A nanobody against a FERM domain-containing protein from Rhabditida

Target, a FERM domain-containing protein from Rhabditida, possibly a single domain of it: MTRNPSGSSCARGWILLSLCLGCFTPTDRFLPYLQCFIRQTCPAGRFAEYIESKLKRTLSNGTRNYPPNSVEIQASKMRKPVSIHITFMDGTIITVCVDSATTSREICDELAECISLKDSFGFSLYITYFDKVVSLGCGMDHIMDAISQCEQYATETAKEVVNPLWRFFYRKEIFSPWHDPR

Starting nanobody, numbered sequentially rather than by an antibody scheme: QVQLVESGGGSVQAGGSLRLSCAASGSLSSFNAMAWFRQAPGKGREGVAVIAGTPEYADAVKGRFTISQDNAKNTLYLQMNSLKPEDTAMYYCAATNRVVSESRIFNPSRYQYWGQGTQVTVSS

Predicted structure:
């Protein structure tokens, strides 16, 4: 029943790599070398397959603009999916399982099916934090970048951390000449 | 690319137990959800048990079936106790990387990868 602590630093390095490849892709010229390195040097337990799955998602949905946020780090340490809550205007909350590469389109498509929305025209995903309301649309924006932006904003402005720090909403867009959602 | 292979099916008398296993070629921990579905002859495929962070069960199997995931062995399990003749079906392992809402976790359309199934037959 001896625990082997000698792998602790190695495991942290591989967790970090998985977080990075879940957000960013290497250049096309470097990618084959990285894939070979992962296959040859990864620890046991199918960690190479785990990282390659993360990389495949990132290649499909594009690179992130922000580094992994606290929710992603926690999920990676636990090797569990990320769960987020999305609130509708009537107060209903739907929980969805997502990953680091998930786009607002993927969320919007799932939510429209959840509520049997035949015409999703004009509906959009939003995030709110502090005094900000930001439209995420239903396109290729990464929802985890929105959380990372929120965390960065809180840190850079020394604002008090509140719980919850951010909230997601799904609603029909409201167009106004004096309001420009971001 | 991702292959799922079920095993552990067979014939058993009512009241008996079976444990199904699902071996994966990819990493189980990379999926948003892993599930067991079943299909009786002439019927549609129905959800039995799902792990999406936490386990969830169809009402017909609650208290009798337990889903579990062993990341070290990269294997998904379904422990089936107190089996009934109506549990007779082909059992399928499924997995997905798609966004999955809690209300659609038992919808087979959400699952990208499927095994070929293992037969479970419960005789009275």
């Amino acid at each position: 029943m001896t625990r082997n602590p000698s792998g602790s630093s190695c495991a942290r390095g591989w967790i970090l790599l998985s977080l990075c490849l879940g957000c960013f892709t290497p250049t096309d010229r470097f990618l084959p070398y990285l894939q070979c390195f992962i296959r040859q040097t990864c620890p046991a337990g199918r960690f190479a397959e785990y990282i390659e799955s993360k990389l495949k998602r990132t290649l499909s949905n594009g690179t992130r603009n922000y580094p992994p946020n606290s929710v992603e780090i926690q999920a990676s340490k636990m090797r569990k999916p990320v769960s987020i809550h999305i609130t509708f205007m009537d107060g209903t909350i739907i929980t969805v399982c997502v990953d680091s590469a998930t786009t607002s389109r993927e969320i919007c498509d799932e939510l429209a099916e959840c509520i049997s929305l035949k015409d999703s025209f004009g509906f959009s995903l939003y995030i709110t934090y502090f005094d900000k309301v930001v439209s995420l649309g239903c396109g290729m924006d990464h929802i985890m970048d929105a959380i990372s932006q929120c965390e960065q904003y809180a840190t850079e402005t020394a604002k008090e951390v509140v719980n919850p720090l951010w909230r997601f909403f799904y609603r029909k867009e409201i167009f106004s000449p004096w309001h420009d959602p971001r | 690319q991702v292959q799922l292979v079920e095993s552990g099916g067979g014939s058993v008398q009512a009241g008996g137990s079976l444990r199904l296993s699902c071996a994966a070629s990819g990493s189980l921990s990379s999926f948003n959800a892993m599930a067991w579905f079943r299909q009786a002859p002439g019927k549609g495929r129905e959800g039995v048990a799902v792990i999406a962070g936490t386990p969830e069960y169809a009402d017909a199997v609650k208290g009798r079936f337990t889903i579990s995931q062993d990341n070290a062995k990269n294997t998904l399990y379904l422990q089936m106790n107190s089996l009934k003749p109506e549990d007779t079906a082909m059992y399928y392992c499924a997995a997905t990387n798609r966004v999955v809402s809690e209300s659609r976790i038992f919808n087979p359309s959400r699952y990208q990868y499927w095994g070929q199934g293992t037969q479970v037959t419960v005789s009275s």

All structures and binding outcomes described here were predicted by computation, and none was measured in an assay.

The first trial made the change Asn32→Gln in CDR1. As a variant of the template (the best design so far, here the starting nanobody), it was predicted to be a much weaker binder. Asn32 had rested against target Cys97 and Val98, on a β-strand, whereas the variant could not be placed reliably on the target. Glutamine keeps the amide but carries it one methylene further out, perhaps to a spot ill suited to a polar group.

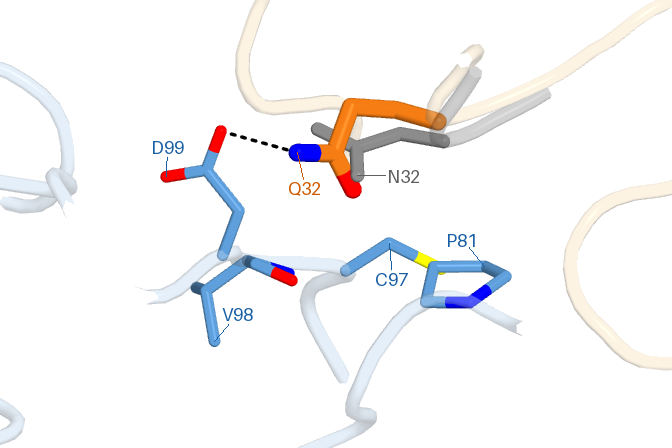
Asn32→Gln near target Pro81, Cys97, Val98 and Asp99, with the old side chain gray, the new one orange and the target's residues blue. The close-ups each come from a single predicted structure, whose polar contacts are dashed; the text goes by what most predictions agree on, which may be fewer bonds.

In the second trial, Ser30→Asn/Ala52→Ile, in CDR1 and CDR2, strongly disfavored binding in the prediction. Ser30 had formed a hydrogen bond with Ser53 on a target helix, and Ala52 had only grazed target Pro81 and Cys97. No dependable binding mode emerged. Both replacements added bulk, and either might have crowded the surface.

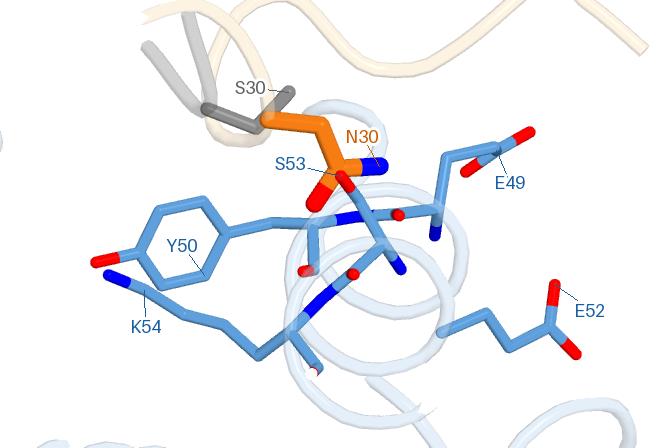
Ser30→Asn, overlaid on the earlier design's pose, near target Glu49, Tyr50 and Ser53.

Under Gly26→Pro in CDR1, interaction with the target was expected to be heavily disfavored. The glycine had brushed target Arg46 and Glu49. Proline lay more fully against Glu49, but binder Ser29 lost its hydrogen bond to target Arg79. Proline restricts the backbone where glycine leaves it free, so the closer contact may have come at the expense of the loop's shape.

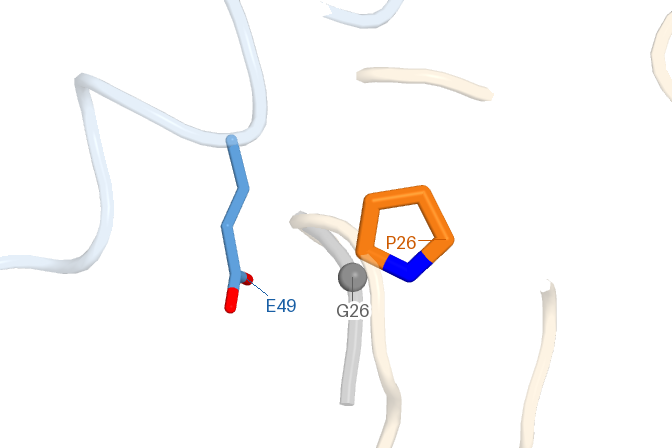
Gly26→Pro beside target Glu49.

The predicted effect of Val99→Lys, in CDR3, was much weaker binding. The valine had nestled between target strand residues Val96 and Val98 and helix residues Glu106, Ile107 and Glu110. With lysine, the position of the nanobody became uncertain. Although the nearby glutamates might seem to invite a positive charge, this partly hydrophobic site probably suited a compact, nonpolar side chain better.

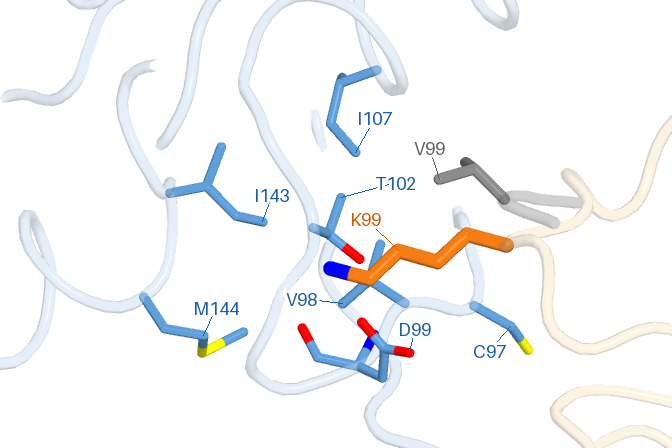
Val99→Lys, overlaid on the earlier design's pose, near target Cys97, Val98, Thr102 and Ile107.

Under Ser30→Asp/Ser101→Gly, the modelled interface became far weaker. Ser30 had bonded to target Ser53, while Ser101 in CDR3 had held target Glu110 through both backbone and side-chain hydrogen bonds. The variant gave no trustworthy complex. Glycine removed a hydroxyl and aspartate brought a charge close to target Glu49, but their separate costs could not be told apart.

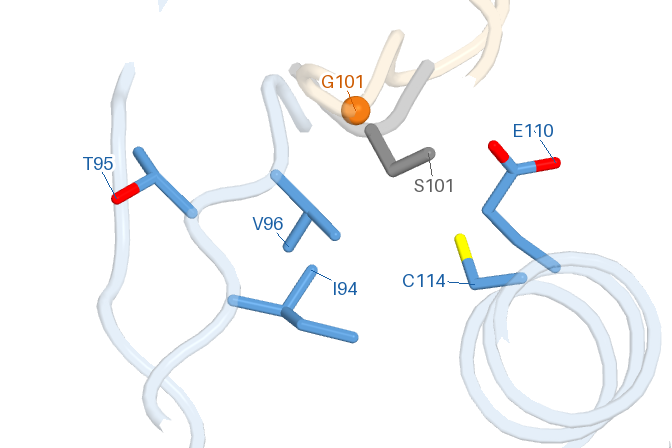
Ser101→Gly, overlaid on the earlier design's pose, near target Val96, Glu110 and Cys114.

As a variant of the template, Asn32→Leu/Ser101→Pro was predicted to bind much more weakly. Leu32 touched target Cys97 and Val98 as the asparagine had. Pro101 lay against target Val96, Glu110 and Cys114 but, having neither a hydroxyl nor a backbone NH, made neither of the serine's hydrogen bonds. Binder Val100 also lost its backbone pairing with target Cys97, and binder Arg104 its salt bridge to Glu110. New links from binder Arg104 and Arg110 to target Glu113 evidently did not compensate. The disruption centered on CDR3, which suggested the proline as the cause without proving it.

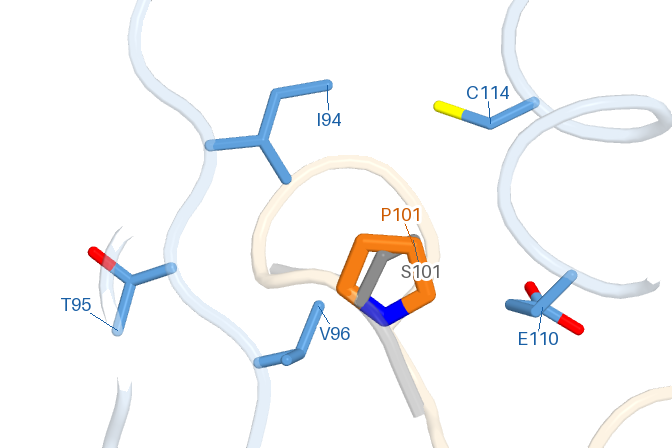
Ser101→Pro near target Val96, Glu110 and Cys114.

Ser29→Thr/Asn32→Lys, both within CDR1, sharply disfavored predicted binding. Ser29 had lain against target Tyr50 and Arg79 and hydrogen-bonded to the arginine, and Asn32 had met the target strand. The altered nanobody found no reliable placement. Either the branching of threonine or a long, charged lysine beside Cys97 and Val98 could have been responsible.

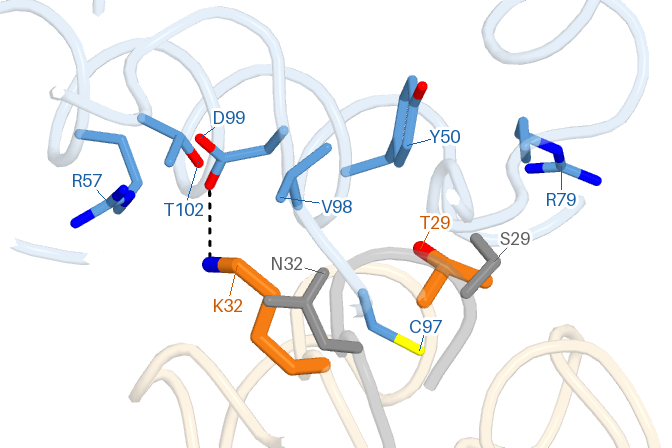
Ser29→Thr/Asn32→Lys near target Tyr50, Arg79, Cys97 and Val98.

Under Val99→His/Ser101→Arg, the computed interaction was strongly disfavored. Larger polar side chains replaced both the valine between the target's strand and helix and the serine bonded to target Glu110, and the complex could no longer be modelled with confidence. As with lysine at position 99, a shortage of room may have outweighed any attraction to the acidic helix.

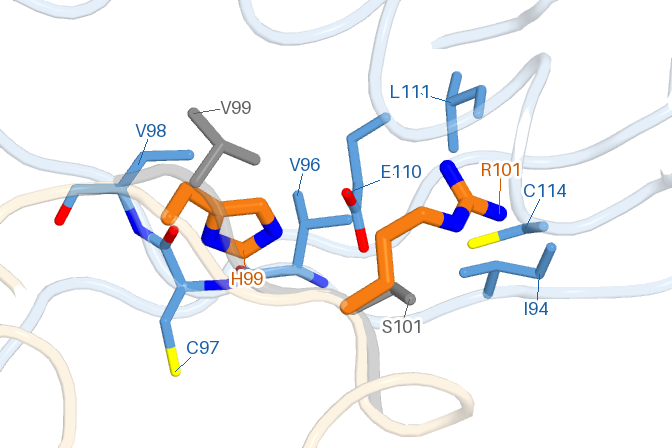
Val99→His/Ser101→Arg, overlaid on the earlier design's pose, near target Val96, Val98, Glu110 and Cys114.

The predicted effect of Glu102→Tyr, in CDR3, was stronger binding. The glutamate had paired backbone to backbone with target Thr95 and rested against that residue. Tyrosine preserved both interactions and also reached target Cys97, while binder Val99 exchanged its contact with target Val96 for one with target Thr102. An aromatic ring plausibly covered this uncharged stretch of strand better than a carboxylate did. The variant became the template.

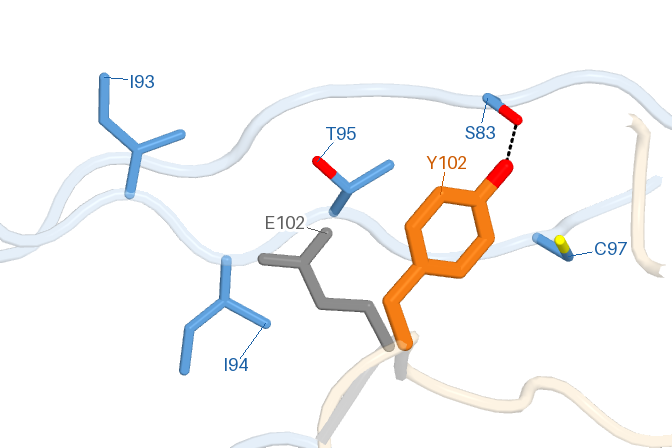
Glu102→Tyr near target Ile93, Thr95 and Cys97.

Under Ser29→Thr/Phe31→Gly, the interface was predicted to become much weaker. In the new template Ser29 sat against target Tyr50 and Arg79, and Phe31 made only glancing contact with target Pro81. The variant's docking was unresolved. The phenylalanine may have supported CDR1 from within, but threonine at position 29 had appeared in a poor variant before and remained a possible cause.

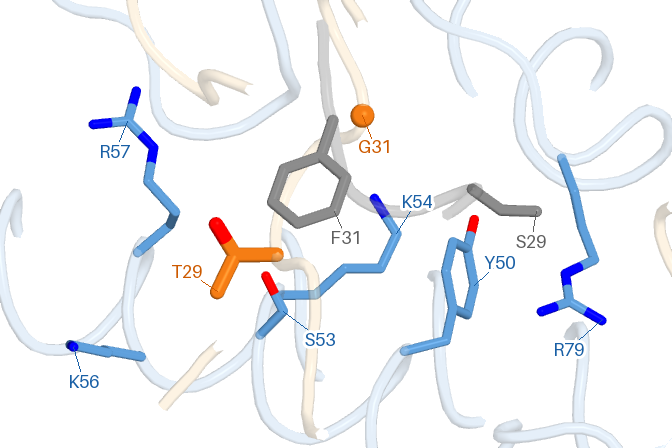
Ser29→Thr/Phe31→Gly, overlaid on the earlier design's pose, near target Tyr50, Ser53 and Arg79.

As a variant of the template, Ser29→Tyr/Ser101→Asn was predicted to be a far weaker binder. It enlarged both the serine beside target Tyr50 and Arg79 and the serine bonded to target Glu110, and no convincing binding mode remained. Both sites may have offered little spare room, though the paired change could not show which mattered.

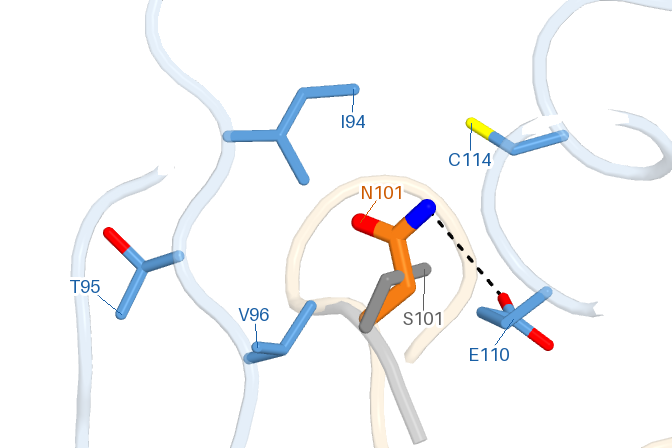
Ser101→Asn near target Val96, Glu110 and Cys114.

Ser27→Asp/Tyr102→Trp, in CDR1 and CDR3, disfavored binding in the model. Ser27 had touched target Glu49 and Tyr50 and hydrogen-bonded to target Arg79. Aspartate instead touched Arg46 and Tyr50 and formed a salt bridge with Arg79. Trp102 kept the backbone pairing and contact with target Thr95 but lost the tyrosine's contact with Cys97. That loss may have mattered, and a new salt bridge was no guarantee of a better design.

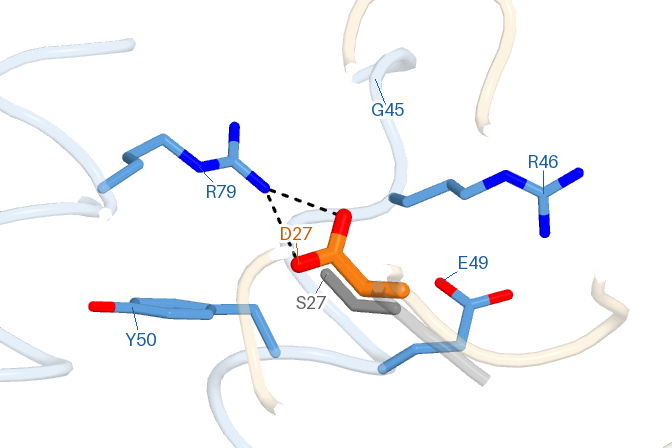
Ser27→Asp near target Arg46, Glu49, Tyr50 and Arg79.

Under Ser30→Thr/Phe31→Ile, interaction was predicted to be greatly disfavored. In this template Ser30 only skimmed target Tyr50 and Ser53, and Phe31 skimmed target Pro81, yet the variant had no well-defined position on the target. Such faint contacts did not explain the result. Adjacent β-branched residues may have altered the conformation of CDR1.

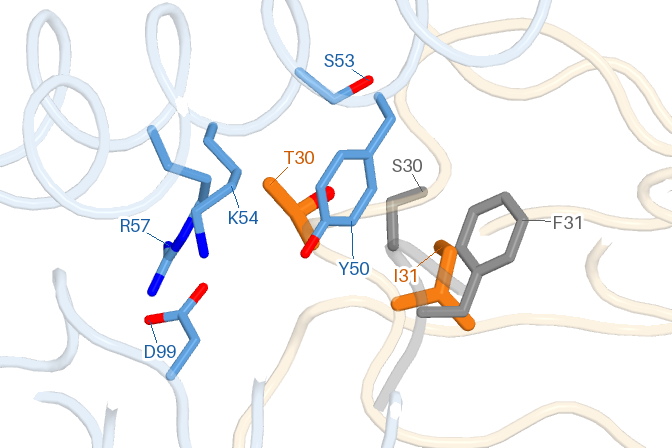
Ser30→Thr/Phe31→Ile near target Tyr50, Ser53 and Arg57.

The expected effect of Arg110→Phe, in CDR3, was a large loss of binding strength. Binder Arg110 had formed a salt bridge with target Glu110, which phenylalanine cannot do, and the variant could not be docked reliably. Because this change was made alone, it gave good reason to think that the charge pair helped secure the loop.

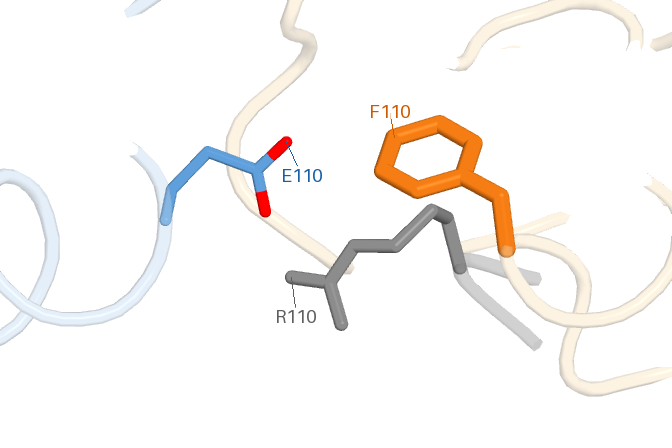
Binder Arg110→Phe beside target Glu110.

Under Asn32→Leu/Val100→Ile, the predicted interface became stronger. In the template Asn32 touched only target Cys97, whereas leucine reached Val98 as well. Ile100 retained the valine's backbone hydrogen bond to Cys97, and binder Val99 lost contact with target Ile107. Extra nonpolar surface along the target strand was a plausible source of the gain, although neither change could claim it alone. Leucine's presence here also supported the suspicion that proline had spoiled the earlier Leu32 variant. Both changes entered the template.

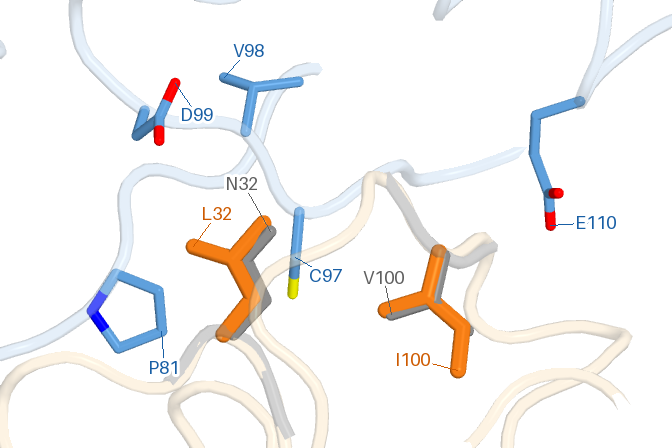
Asn32→Leu/Val100→Ile near target Pro81, Cys97 and Val98.

As a variant of that template, Glu56→Leu/Asn97→Thr was predicted to be a stronger binder. Position 56, in CDR2, had no persistent target contact before or after. Position 97, in CDR3, merely grazed target Ser53 and Arg57 as either residue, and binder Ala24 lost a backbone hydrogen bond to target Arg46. The contacts did not account for the improvement, which may have arisen within the nanobody itself. Both changes were carried forward.

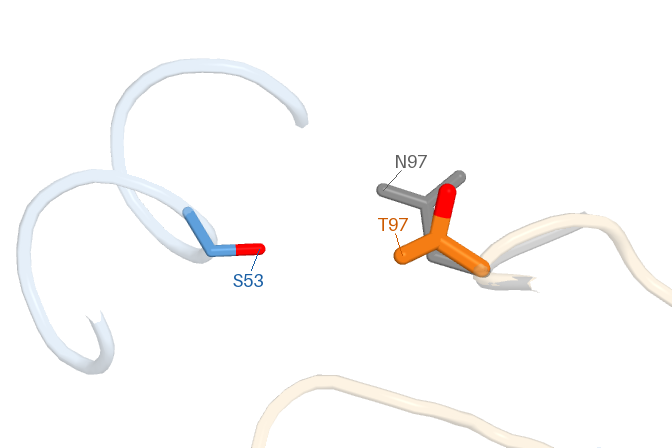
Binder Asn97→Thr near target Ser53.

Leu32→Asn/Tyr102→Lys markedly disfavored computed binding. The restored asparagine touched target Cys97 but not Val98. Lys102 kept the backbone pairing and contact with target Thr95 but did not reach Cys97. Binder Val99 gained contacts with target Val98 and Ile107, yet the design still fell well short. Together the changes withdrew nonpolar cover from the target strand, consistent with the earlier gains having come from supplying it.

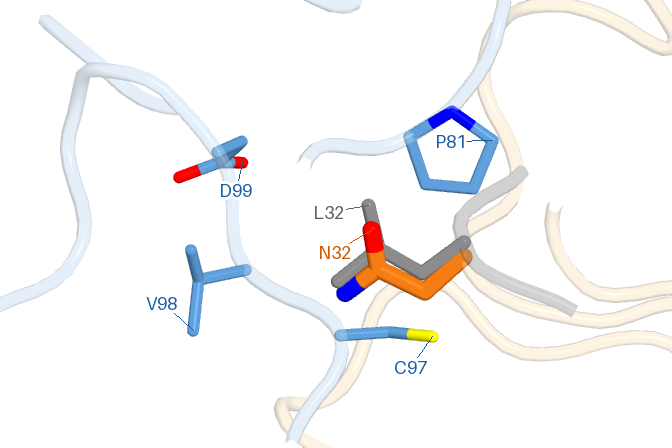
Leu32→Asn near target Pro81, Cys97 and Val98.

Under Ser29→Asp, interaction with the target was expected to be essentially unaffected. Aspartate kept the serine's contacts with target Tyr50 and Arg79 and turned the hydrogen bond to Arg79 into a salt bridge, while binder Asn71 also came against that arginine. The cost of stripping water from the charges may have offset their attraction. The template retained serine.

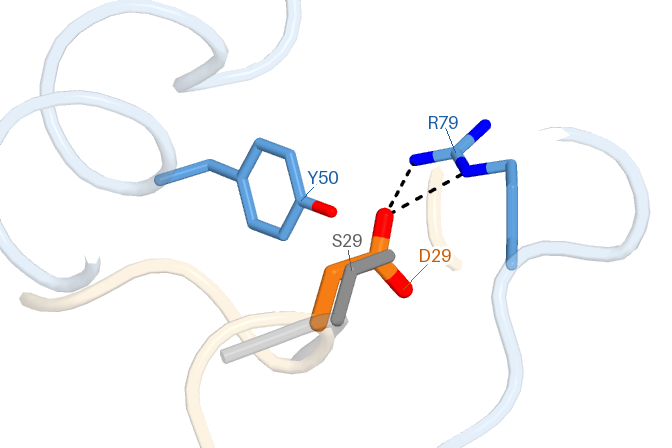
Ser29→Asp near target Tyr50 and Arg79.

The best design overall carried Asn32→Leu/Glu56→Leu/Asn97→Thr/Val100→Ile/Glu102→Tyr. It was predicted to bind far better than the starting nanobody, with a confidently modelled interface.

Final nanobody: QVQLVESGGGSVQAGGSLRLSCAASGSLSSFLAMAWFRQAPGKGREGVAVIAGTPLYADAVKGRFTISQDNAKNTLYLQMNSLKPEDTAMYYCAATTRVISYSRIFNPSRYQYWGQGTQVTVSS

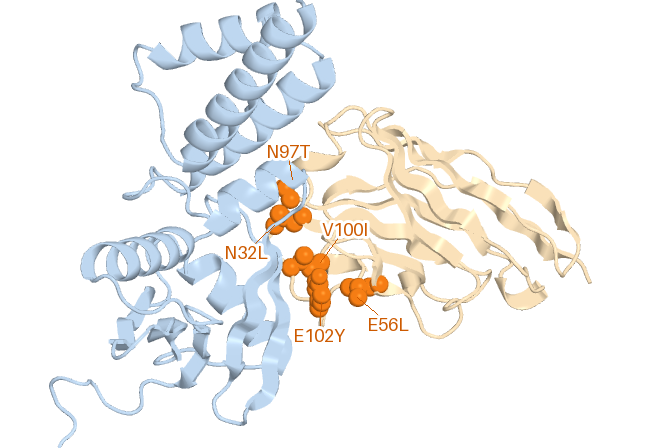
The whole final complex, with the target pale blue, the binder pale orange and the side chains that differ from the start shown as orange spheres.

The predictions favored a binder whose CDR3 paired with the target strand, through the backbones of binder residues 100 and 102 to target Cys97 and Thr95. They favored covering that strand with largely nonpolar side chains: tyrosine at 102, and leucine at 32 together with isoleucine at 100. Beside the target's acidic helix, they favored a compact valine at 99, with Ser101 hydrogen-bonded and Arg104 and Arg110 salt-bridged to target Glu110. In CDR1, small polar residues at 27 and 29 suited target Tyr50 and Arg79, with serine and aspartate about equal at 29, while framework Asn74 met target Arg46. Leu56 and Thr97 were favored as a pair, for no evident reason at the interface.

The clearest things to avoid, each tested alone, were proline at binder position 26, glutamine at 32, lysine at 99 and phenylalanine in place of Arg110. Every variant that replaced Ser30, Phe31, Ser101 or Tyr102 was also predicted to bind worse, though always alongside a second change. New salt bridges brought no predicted gain, and the designs that fared best kept the existing polar anchors of CDR3 while adding nonpolar contact around target Cys97.